The target is an Rrf2 family transcriptional regulator.

Target sequence: MVLHVLDVRFSSALTTLLFLAVAAEEGSALVSSTQLAERLGTNPSLVRKMVASLAKEGLVESVMGRTGGTRLARTPQDIPLTEVYLCAVGDKPLWTCRPEGEHEYRVSTRAAAYFERLTERAEQAVLRTLGDQTLADALHEMRCSEHSQPEPRK

Starting binder sequence: SELEEKEEEEFLRVAKEEGIKKVSKRAIKLYLKFRKFYRNRGMPTEPYYIYREFRELFPVLFRQ

Computed backbone of the complex, before any changes:
């Protein structure tokens, strides 16, 4: 990718929840931090921090111990994607304005205000795009994509 | 917090005026998070406006 800074907060949270939903349906009640880290391409320490955040919001539950792990705290039908977004992004907006701009020109002050409003509209558009979709809807859409024909047998 | 208590009271008042008899604890918790999202971004938080925004984005909380 040409960009060197990626915001993966929402996609990481959503991927985690989707993986947990699939695991639950397959009879694997708990998923370890190591398994999640492998899925997300990161380390277990960062996964545990993300999982703690999701648990605080009632999206997942953590079970301690050698055979512990993480599972969904609610059914996929009860997890709105808008809630996942709010939990994942927290207080940080999509785009930030420089809080201590030293620019003296009126154009720069007006440009900052315009940018803030544009960011507001962008985040509202994200929420509206997610709409009333649930984790169950996302899982269904993922599985429709997976319904593609398998590779030819040899 | 004192701010969240006032925001919750406001939410419940508007919901009652809009015909909602019962609001779950889950809906209240999520509303407060949603309101914080708007407040921290300078988005409009007028009581009826933000209530309508919340209803549109979280309809599952109100279908029963």
């Amino acid at each position: 990718m040409v960009l060197h800074v990626l915001d993966v907060r929402f996609s990481s949270a959503l991927t985690t929840l989707l993986f947990l939903a699939v695991a639950a349906e397959e009879g694997s009640a708990l998923v370890s931090s190591t398994q999640l880290a492998e899925r997300l391409g990161t380390n277990p320490s960062l996964v545990r921090k993300m999982v703690a955040s999701l648990a605080k919001e009632g999206l997942v539950e953590s079970v301690m111990g050698r055979t512990g792990g993480t599972r969904l705290a609610r059914t996929p039908q009860d997890i709105p994607l808008t809630e996942v977004y709010l939990c994942a992004v927290g207080d940080k907006p999509l785009w930030t304005c420089r809080p201590e701009g030293e620019h003296e020109y009126r154009v720069s002050t007006r440009a900052a205000a315009y940018f803030e409003r544009l960011t507001e509209r962008a985040e509202q558009a994200v929420l509206r795009t997610l709409g009333d979709q649930t984790l169950a809807d996302a899982l269904h859409e993922m599985r429709c994509s997976e319904h593609s024909q398998p590779e030819p047998r040899k | 917090s004192e701010l969240e208590e006032k925001e919750e009271e406001e939410f419940l008042r508007v919901a009652k005026e809009e015909g909602i008899k019962k609001v779950s604890k889950r809906a209240i918790k999520l509303y407060l998070k949603f309101r914080k999202f708007y407040r921290n971004r300078g988005m409009p938080t007028e009581p009826y406006y933000i209530y309508r925004e919340f209803r549109e984005l979280f309809p599952v909380l109100f279908r029963q």

Every structure and every effect on binding described here is a computed prediction, presumably a reasonable guess, and none has been measured.

The first step applies Leu30Phe + Lys33Phe + Pro59Asp to the starting binder, our initial baseline, and the variant is predicted to bind more weakly. In the binder's second helix, aromatic rings replace an aliphatic side chain and a positive one, while the third helix trades a proline for an acid. Neither design can be placed reliably on the target, so there are no contacts to explain the difference.

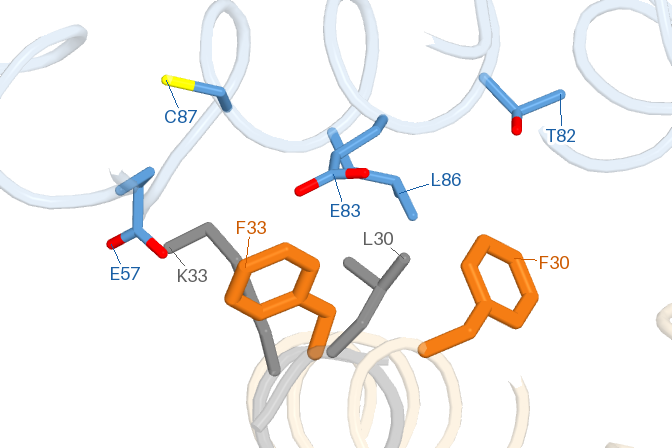
Binder mutations Lys33Phe and Leu30Phe, with old side chains in gray, new ones in orange, and target residues Glu57, Thr82, Glu83, Leu86 and Cys87 in blue. In every panel, a dashed line is a polar contact in that particular model; the text counts only contacts that most of the models share.

With Leu30Phe + Arg41Gln + Glu53Asp, predicted binding is again weaker than the baseline's. Besides adding the ring at position 30, this step removes a positive charge from the second helix and shortens an acid in the third. The binder's placement remains uncertain, and no single mutation can be blamed.

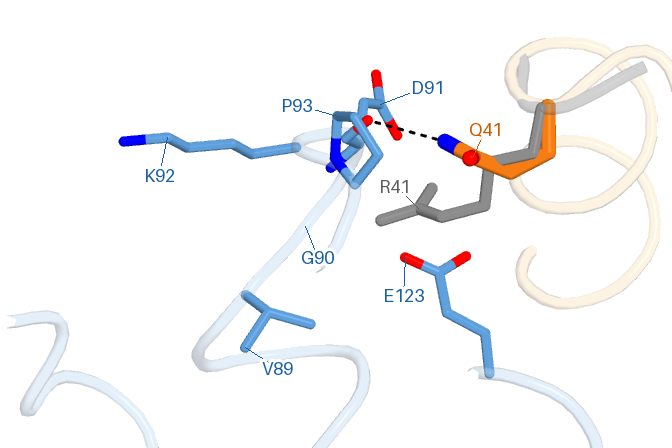
Binder mutation Arg41Gln, with target residues Val89 through Pro93 and Glu123.

The combination Lys33Arg + Phe37Val + Pro59Lys is predicted to bind worse. The binder keeps its charge at position 33, loses a large ring at 37 and gains a positive charge at 59. Without a dependable model of either complex, the cause stays open.

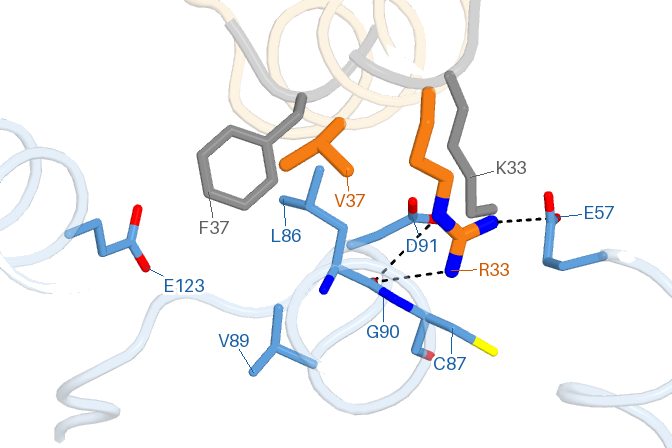
Binder mutations Lys33Arg and Phe37Val, shown with target residues including Glu57, Leu86, Val89 and Glu123.

Next comes Leu30Glu + Met43Leu, which is predicted to destabilize the complex. A hydrophobic side chain in the binder's second helix becomes acidic, and a flexible loop methionine becomes a branched leucine. Once more, no clear binding arrangement emerges to interpret.

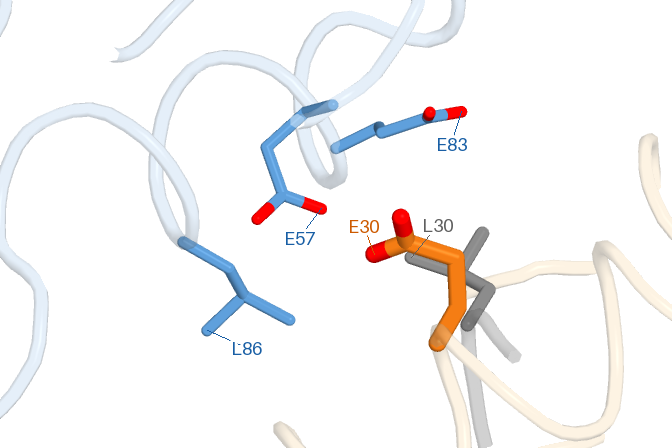
Binder mutation Leu30Glu, with target residues Glu57, Glu83 and Leu86.

For Arg26Asn + Leu30Tyr + Phe37Val, predicted binding is weaker, and the starting sequence remains the baseline. All three mutations lie in the second helix, which loses a positive charge, gains a ring at one position and gives one up at another. The contacts are too uncertain to say which change matters.

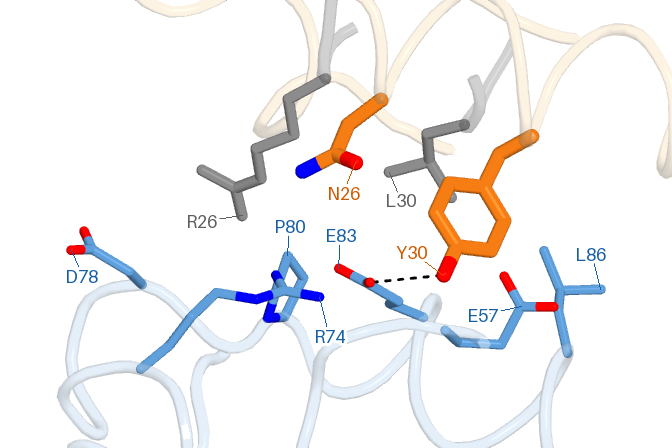
Binder mutations Arg26Asn and Leu30Tyr, with target residues Glu57, Arg74, Asp78, Pro80, Glu83 and Leu86.

The pair Leu30Val + Leu57Tyr is predicted to bind more tightly and becomes the baseline. The binder now takes up a well-defined position. Its Val30, in the second helix, rests against target Glu83. Its Tyr57, in the third, lies against target Leu127 and Arg128 and makes a backbone hydrogen bond to target Thr82.

A compact hydrophobic side chain may fit position 30 more easily than leucine, glutamate or an aromatic ring, and tyrosine offers a broad face to the target's leucine and the hydrocarbon stem of its arginine. Both ideas are inferences, since the mutations arrive together.

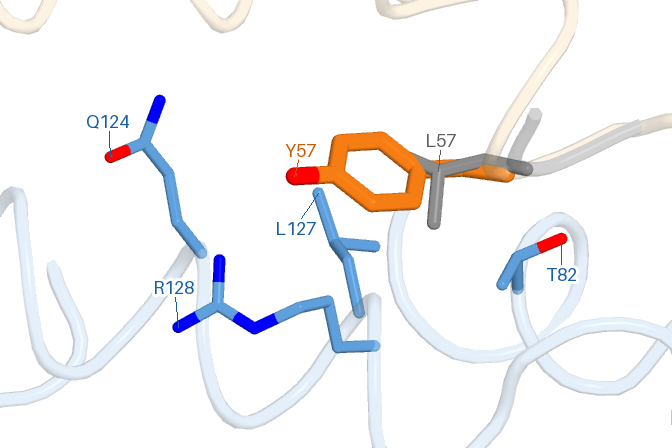
Binder mutation Leu57Tyr, with target residues Thr82, Gln124, Leu127 and Arg128.

Adding Pro59Gly + Val60Ile in the third helix is predicted to stabilize the complex, and both are kept. Binder Pro59 touches target Asp132, whereas Gly59 has no lasting partner. Binder Ile60 sits against target Pro80, as the valine does. The larger isoleucine may cover that nonpolar ring more fully, or removing the binder's proline may relax the helix backbone. This step cannot separate the two.

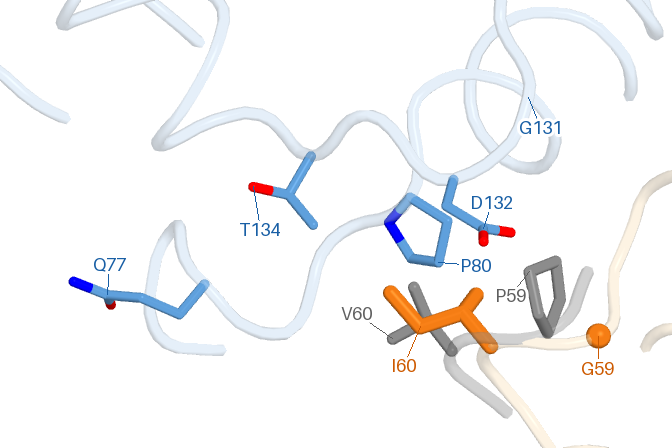
Binder mutations Val60Ile and Pro59Gly, with target residues Gln77, Pro80, Gly131, Asp132 and Thr134.

The variant Phe34Leu + Phe58Asp is predicted to bind far more weakly. In the baseline, Phe34 of the second helix meets target Leu86, and Phe58 of the third covers target Thr82, Glu83 and Leu86. After the change, the binder has no well-defined position. Shrinking one ring probably costs packing, and replacing the other with aspartate would bring a negative charge close to target Glu83.

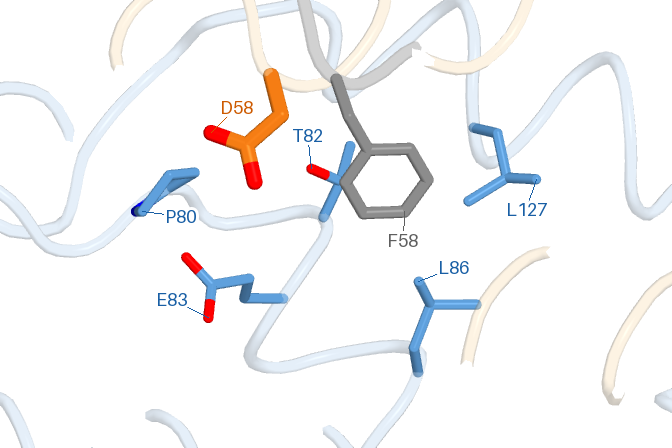
Binder mutation Phe58Asp, with target residues Pro80, Thr82, Glu83, Leu86 and Leu127.

With Glu9Lys + Lys29Arg + Arg52Ser, predicted binding is much weaker. In the second helix, binder Lys29 donates a hydrogen bond to the backbone of target Lys56. Arg29 loses that bond and sits near the like charge of target Arg74. Binder positions 9 and 52, in the first and third helices, have no consistent contact with the target before or after. Repulsion is the visible difference, but the two charge changes away from the interface could also matter, perhaps by disturbing the binder's own fold.

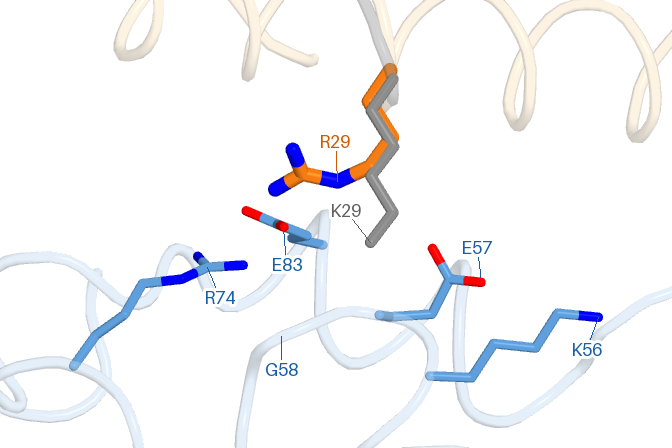
Binder mutation Lys29Arg, with target residues Lys56, Glu57, Gly58, Arg74 and Glu83.

The step Lys29Gly + Arg41Trp + Phe58Tyr is predicted to destabilize the complex greatly, leaving no reliable arrangement of the two proteins. In the baseline, Arg41 of the second helix hydrogen bonds to the backbone of target Gly90 and Lys92, lies against target Pro93 and Glu123, and forms a salt bridge with that glutamate. Tryptophan cannot reproduce this polar network. Glycine at binder position 29 also removes the side chain that reaches target Lys56, and tyrosine at 58 adds a hydroxyl where the ring meets target Thr82, Glu83 and Leu86. Any of these could contribute.

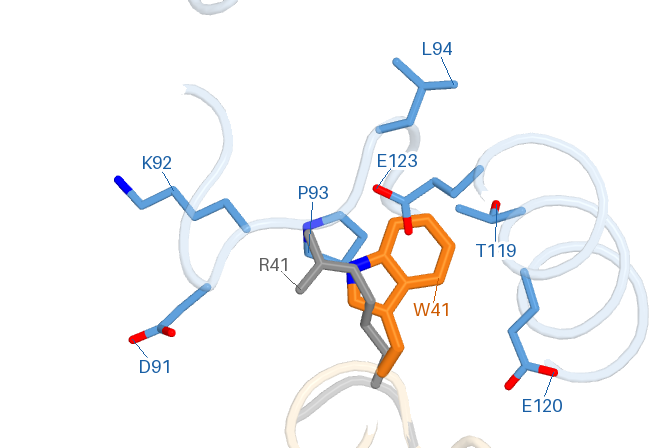
Binder mutation Arg41Trp, overlaid on the baseline's pose, with target residues including Asp91, Lys92, Pro93 and Glu123.

A binder carrying Ile50Val + Glu56Arg + Phe58Leu, all in the third helix, is predicted to bind better and becomes the baseline. Leu58 keeps the phenylalanine's contacts with target Thr82 and Glu83 but touches Pro80 in place of Leu86. Binder position 56 goes from grazing target Arg128 to grazing Gly131 and Asp132, while position 50 stays out of steady contact.

The surrounding interface shifts too. Binder Tyr38 gains packing with target Leu127, and binder Tyr57 with target Thr82 and Gly131. Binder Phe37 leaves target Val89, and binder Tyr49 and Glu53 lose their hydrogen bonds to target Gln124. The gain may come from this overall resettling, and position 58 evidently does not require a ring.

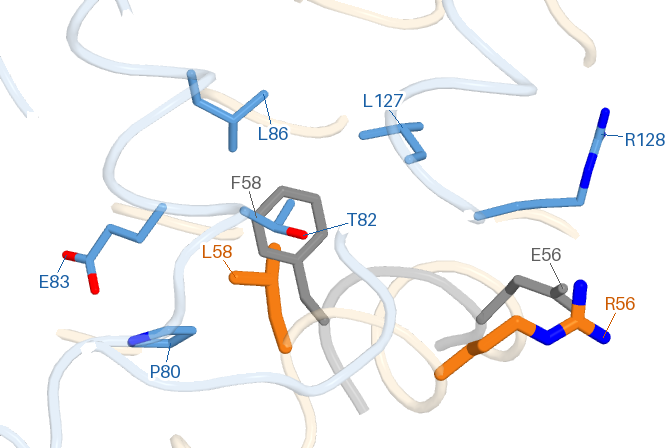
Binder mutations Phe58Leu and Glu56Arg, with target residues Pro80, Thr82, Glu83, Leu86, Leu127 and Arg128.

For Arg26Pro + Arg56Tyr, predicted binding is far weaker. Binder Arg26, although it lies against the positive Arg74 of the target, forms a salt bridge with target Glu83 and a hydrogen bond to the backbone of target Asp78. Proline can do neither and may distort the second helix, and the variant no longer docks in a definite way. Because binder Arg56 only brushes target Gly131 and Asp132, position 26 is the likelier cause, though it is not tested alone.

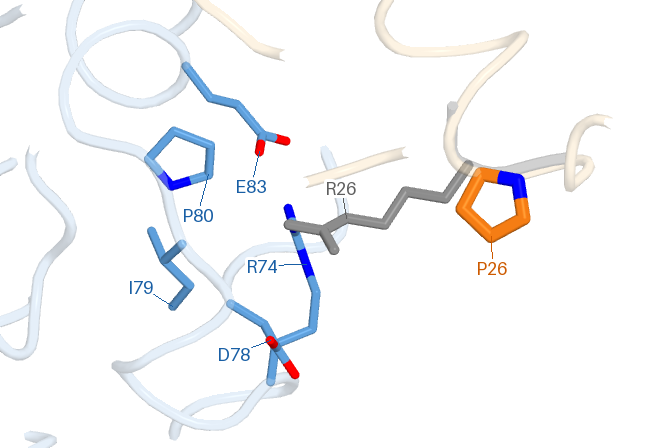
Binder mutation Arg26Pro, with target residues Arg74, Asp78, Ile79, Pro80 and Glu83.

The set Ile20Val + Lys29Arg + Glu46Asp is predicted to bind more tightly, and all three are carried forward. Binder positions 20 and 46 lie in loops and make no persistent contact in either design. In the baseline, binder Lys29 bonds to the backbone of target Lys56 and leans on target Glu57. Arg29 concentrates on that glutamate, with packing, a salt bridge and a hydrogen bond to its backbone, while binder Lys33 stops packing against it.

Target Arg74 is still close, but the acidic partner plausibly offsets the repulsion. Recall that Lys29Arg also appears in a variant predicted to bind much worse, where it finds no such partner. The same mutation can make different contacts in different backgrounds.

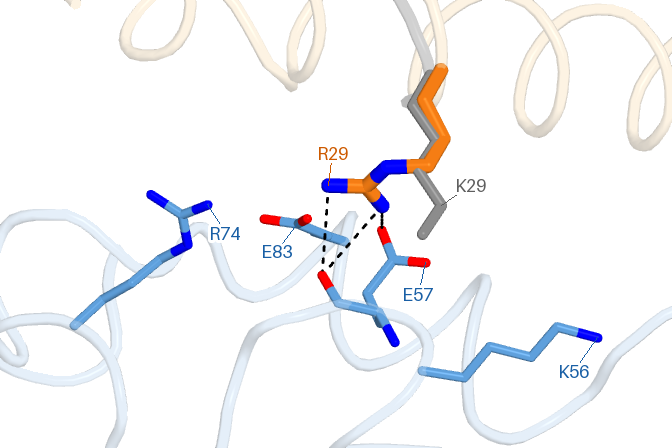
Binder mutation Lys29Arg, with target residues Lys56, Glu57, Arg74 and Glu83.

Introducing Met43His + Leu58Lys + Ile60His gives a design predicted to bind far worse, with no trustworthy placement. In the baseline, the binder's loop residue Met43 lies along target Glu120 and Gln124, Leu58 meets target Pro80, Thr82 and Glu83, and Ile60 also covers Pro80. Each replacement is more polar and probably costlier to bury. Even beside a glutamate, a lysine need not be a good substitute for nonpolar packing.

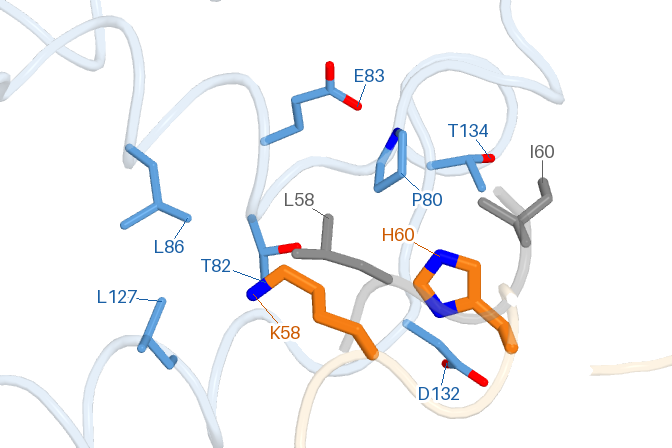
Binder mutations Leu58Lys and Ile60His, shown with target residues including Pro80, Thr82, Glu83 and Asp132.

With Arg29Lys + Tyr57Trp, the binder is predicted to bind much more weakly. Lys29 returns to the backbone of target Lys56 and gives up the arginine's interactions with target Glu57. Binder Trp57 touches the same target residues as the tyrosine, namely Thr82, Leu127, Arg128 and Gly131, and adds a backbone hydrogen bond to Thr82.

Elsewhere, binder Lys33 regains its packing with target Glu57, but binder Arg26 loses its bond to target Asp78, and binder Tyr38 and Leu61 lose touch with target Leu127 and Pro80, respectively. The bulkier ring may nudge the binder out of register, although the reversion at position 29 could matter as much.

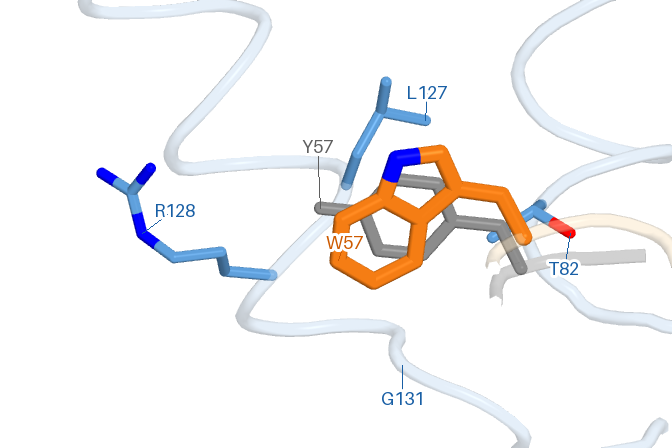
Binder mutation Tyr57Trp, with target residues Thr82, Leu127, Arg128 and Gly131.

In the second helix, Lys33Asn + Tyr38Met is predicted to destabilize the complex severely. Asn33 still touches target Leu86, but the lysine's salt bridge with target Glu57 becomes a hydrogen bond. Met38 does not maintain the tyrosine's contact with target Leu127. Binder Tyr57 also loses packing with target Thr82 and Gly131, as does binder Leu58 with target Pro80.

Some contacts appear: binder Phe37 reaches target Val89, binder Asn40 reaches target Asp91, and binder Tyr57 makes a backbone hydrogen bond to target Thr82. They apparently do not make up for the lost charge pair and packing.

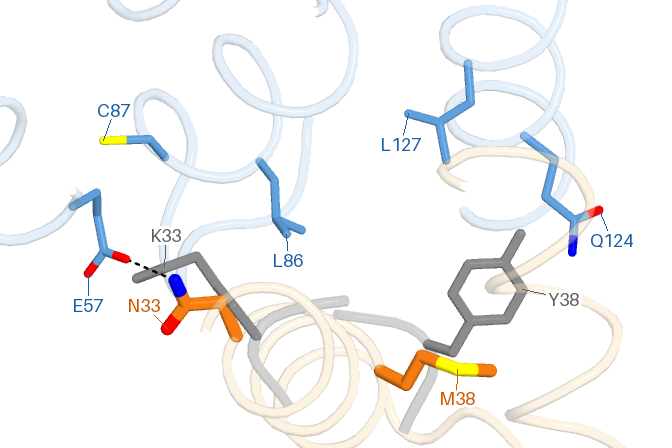
Binder mutations Lys33Asn and Tyr38Met, with target residues Glu57, Leu86, Cys87, Gln124 and Leu127.

For Tyr57Trp + Ile60Phe, predicted binding is far weaker. In the baseline, binder Tyr57 fits against target Thr82, Leu127, Arg128 and Gly131, and Ile60 against target Pro80. With both enlarged, the binder's position becomes uncertain, perhaps through crowding. Both variants containing Trp57 fare poorly, which casts suspicion on it, though each carries another mutation.

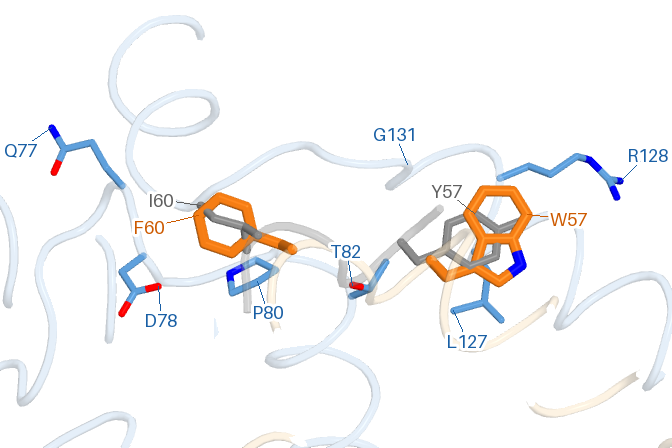
Binder mutations Tyr57Trp and Ile60Phe, shown with target residues including Pro80, Thr82, Leu127, Arg128 and Gly131.

The best design overall is the standing baseline, which carries Ile20Val + Lys29Arg + Leu30Val + Glu46Asp + Ile50Val + Glu56Arg + Leu57Tyr + Phe58Leu + Pro59Gly + Val60Ile. It is predicted to bind far better than the start, and its interface is modelled with confidence.

Final binder sequence: SELEEKEEEEFLRVAKEEGVKKVSKRAIRVYLKFRKFYRNRGMPTDPYYVYREFRRYLGILFRQ

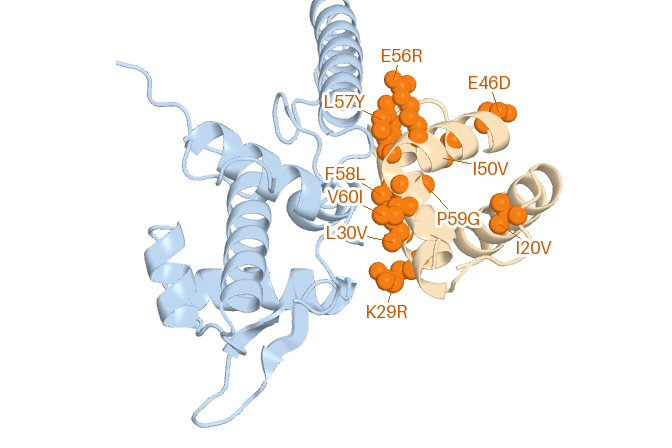
The whole final complex, with the target in pale blue, the binder in pale orange and the side chains that differ from the start as orange spheres.

The predictions favor a binder whose second and third helices present a nonpolar center. Binder Val30 rests on target Glu83, while the rings of Phe34, Phe37 and Tyr38 together cover target Tyr85, Leu86 and Leu127. Binder Tyr57 spans target Thr82, Leu127, Arg128 and Gly131, and the aliphatic Leu58, Ile60 and Leu61 gather around target Pro80. From the binder's loops, Met43 reaches target Glu120 and Gln124, and Gln64 touches target Asp78.

Around that center, they favor long, positive side chains paired with the target's acids: binder Arg26 with target Glu83, Arg29 and Lys33 with target Glu57, Lys36 with target Asp91, and Arg41 with target Glu123. The arginines also hydrogen bond to the target's backbone.

Since every step combines mutations, advice on single positions remains an inference. The predictions lean against aromatic or acidic residues at binder position 30, tryptophan at 57, a charge at 58, histidine or phenylalanine at 60, and giving up the rings at 34, 37 and 38 or the positive side chains at 26, 29, 33 and 41. They favor a small hydrophobic residue at 30, tyrosine at 57 and medium-sized aliphatic residues at 58 and 60, bordered by positive charges that each have an acidic partner.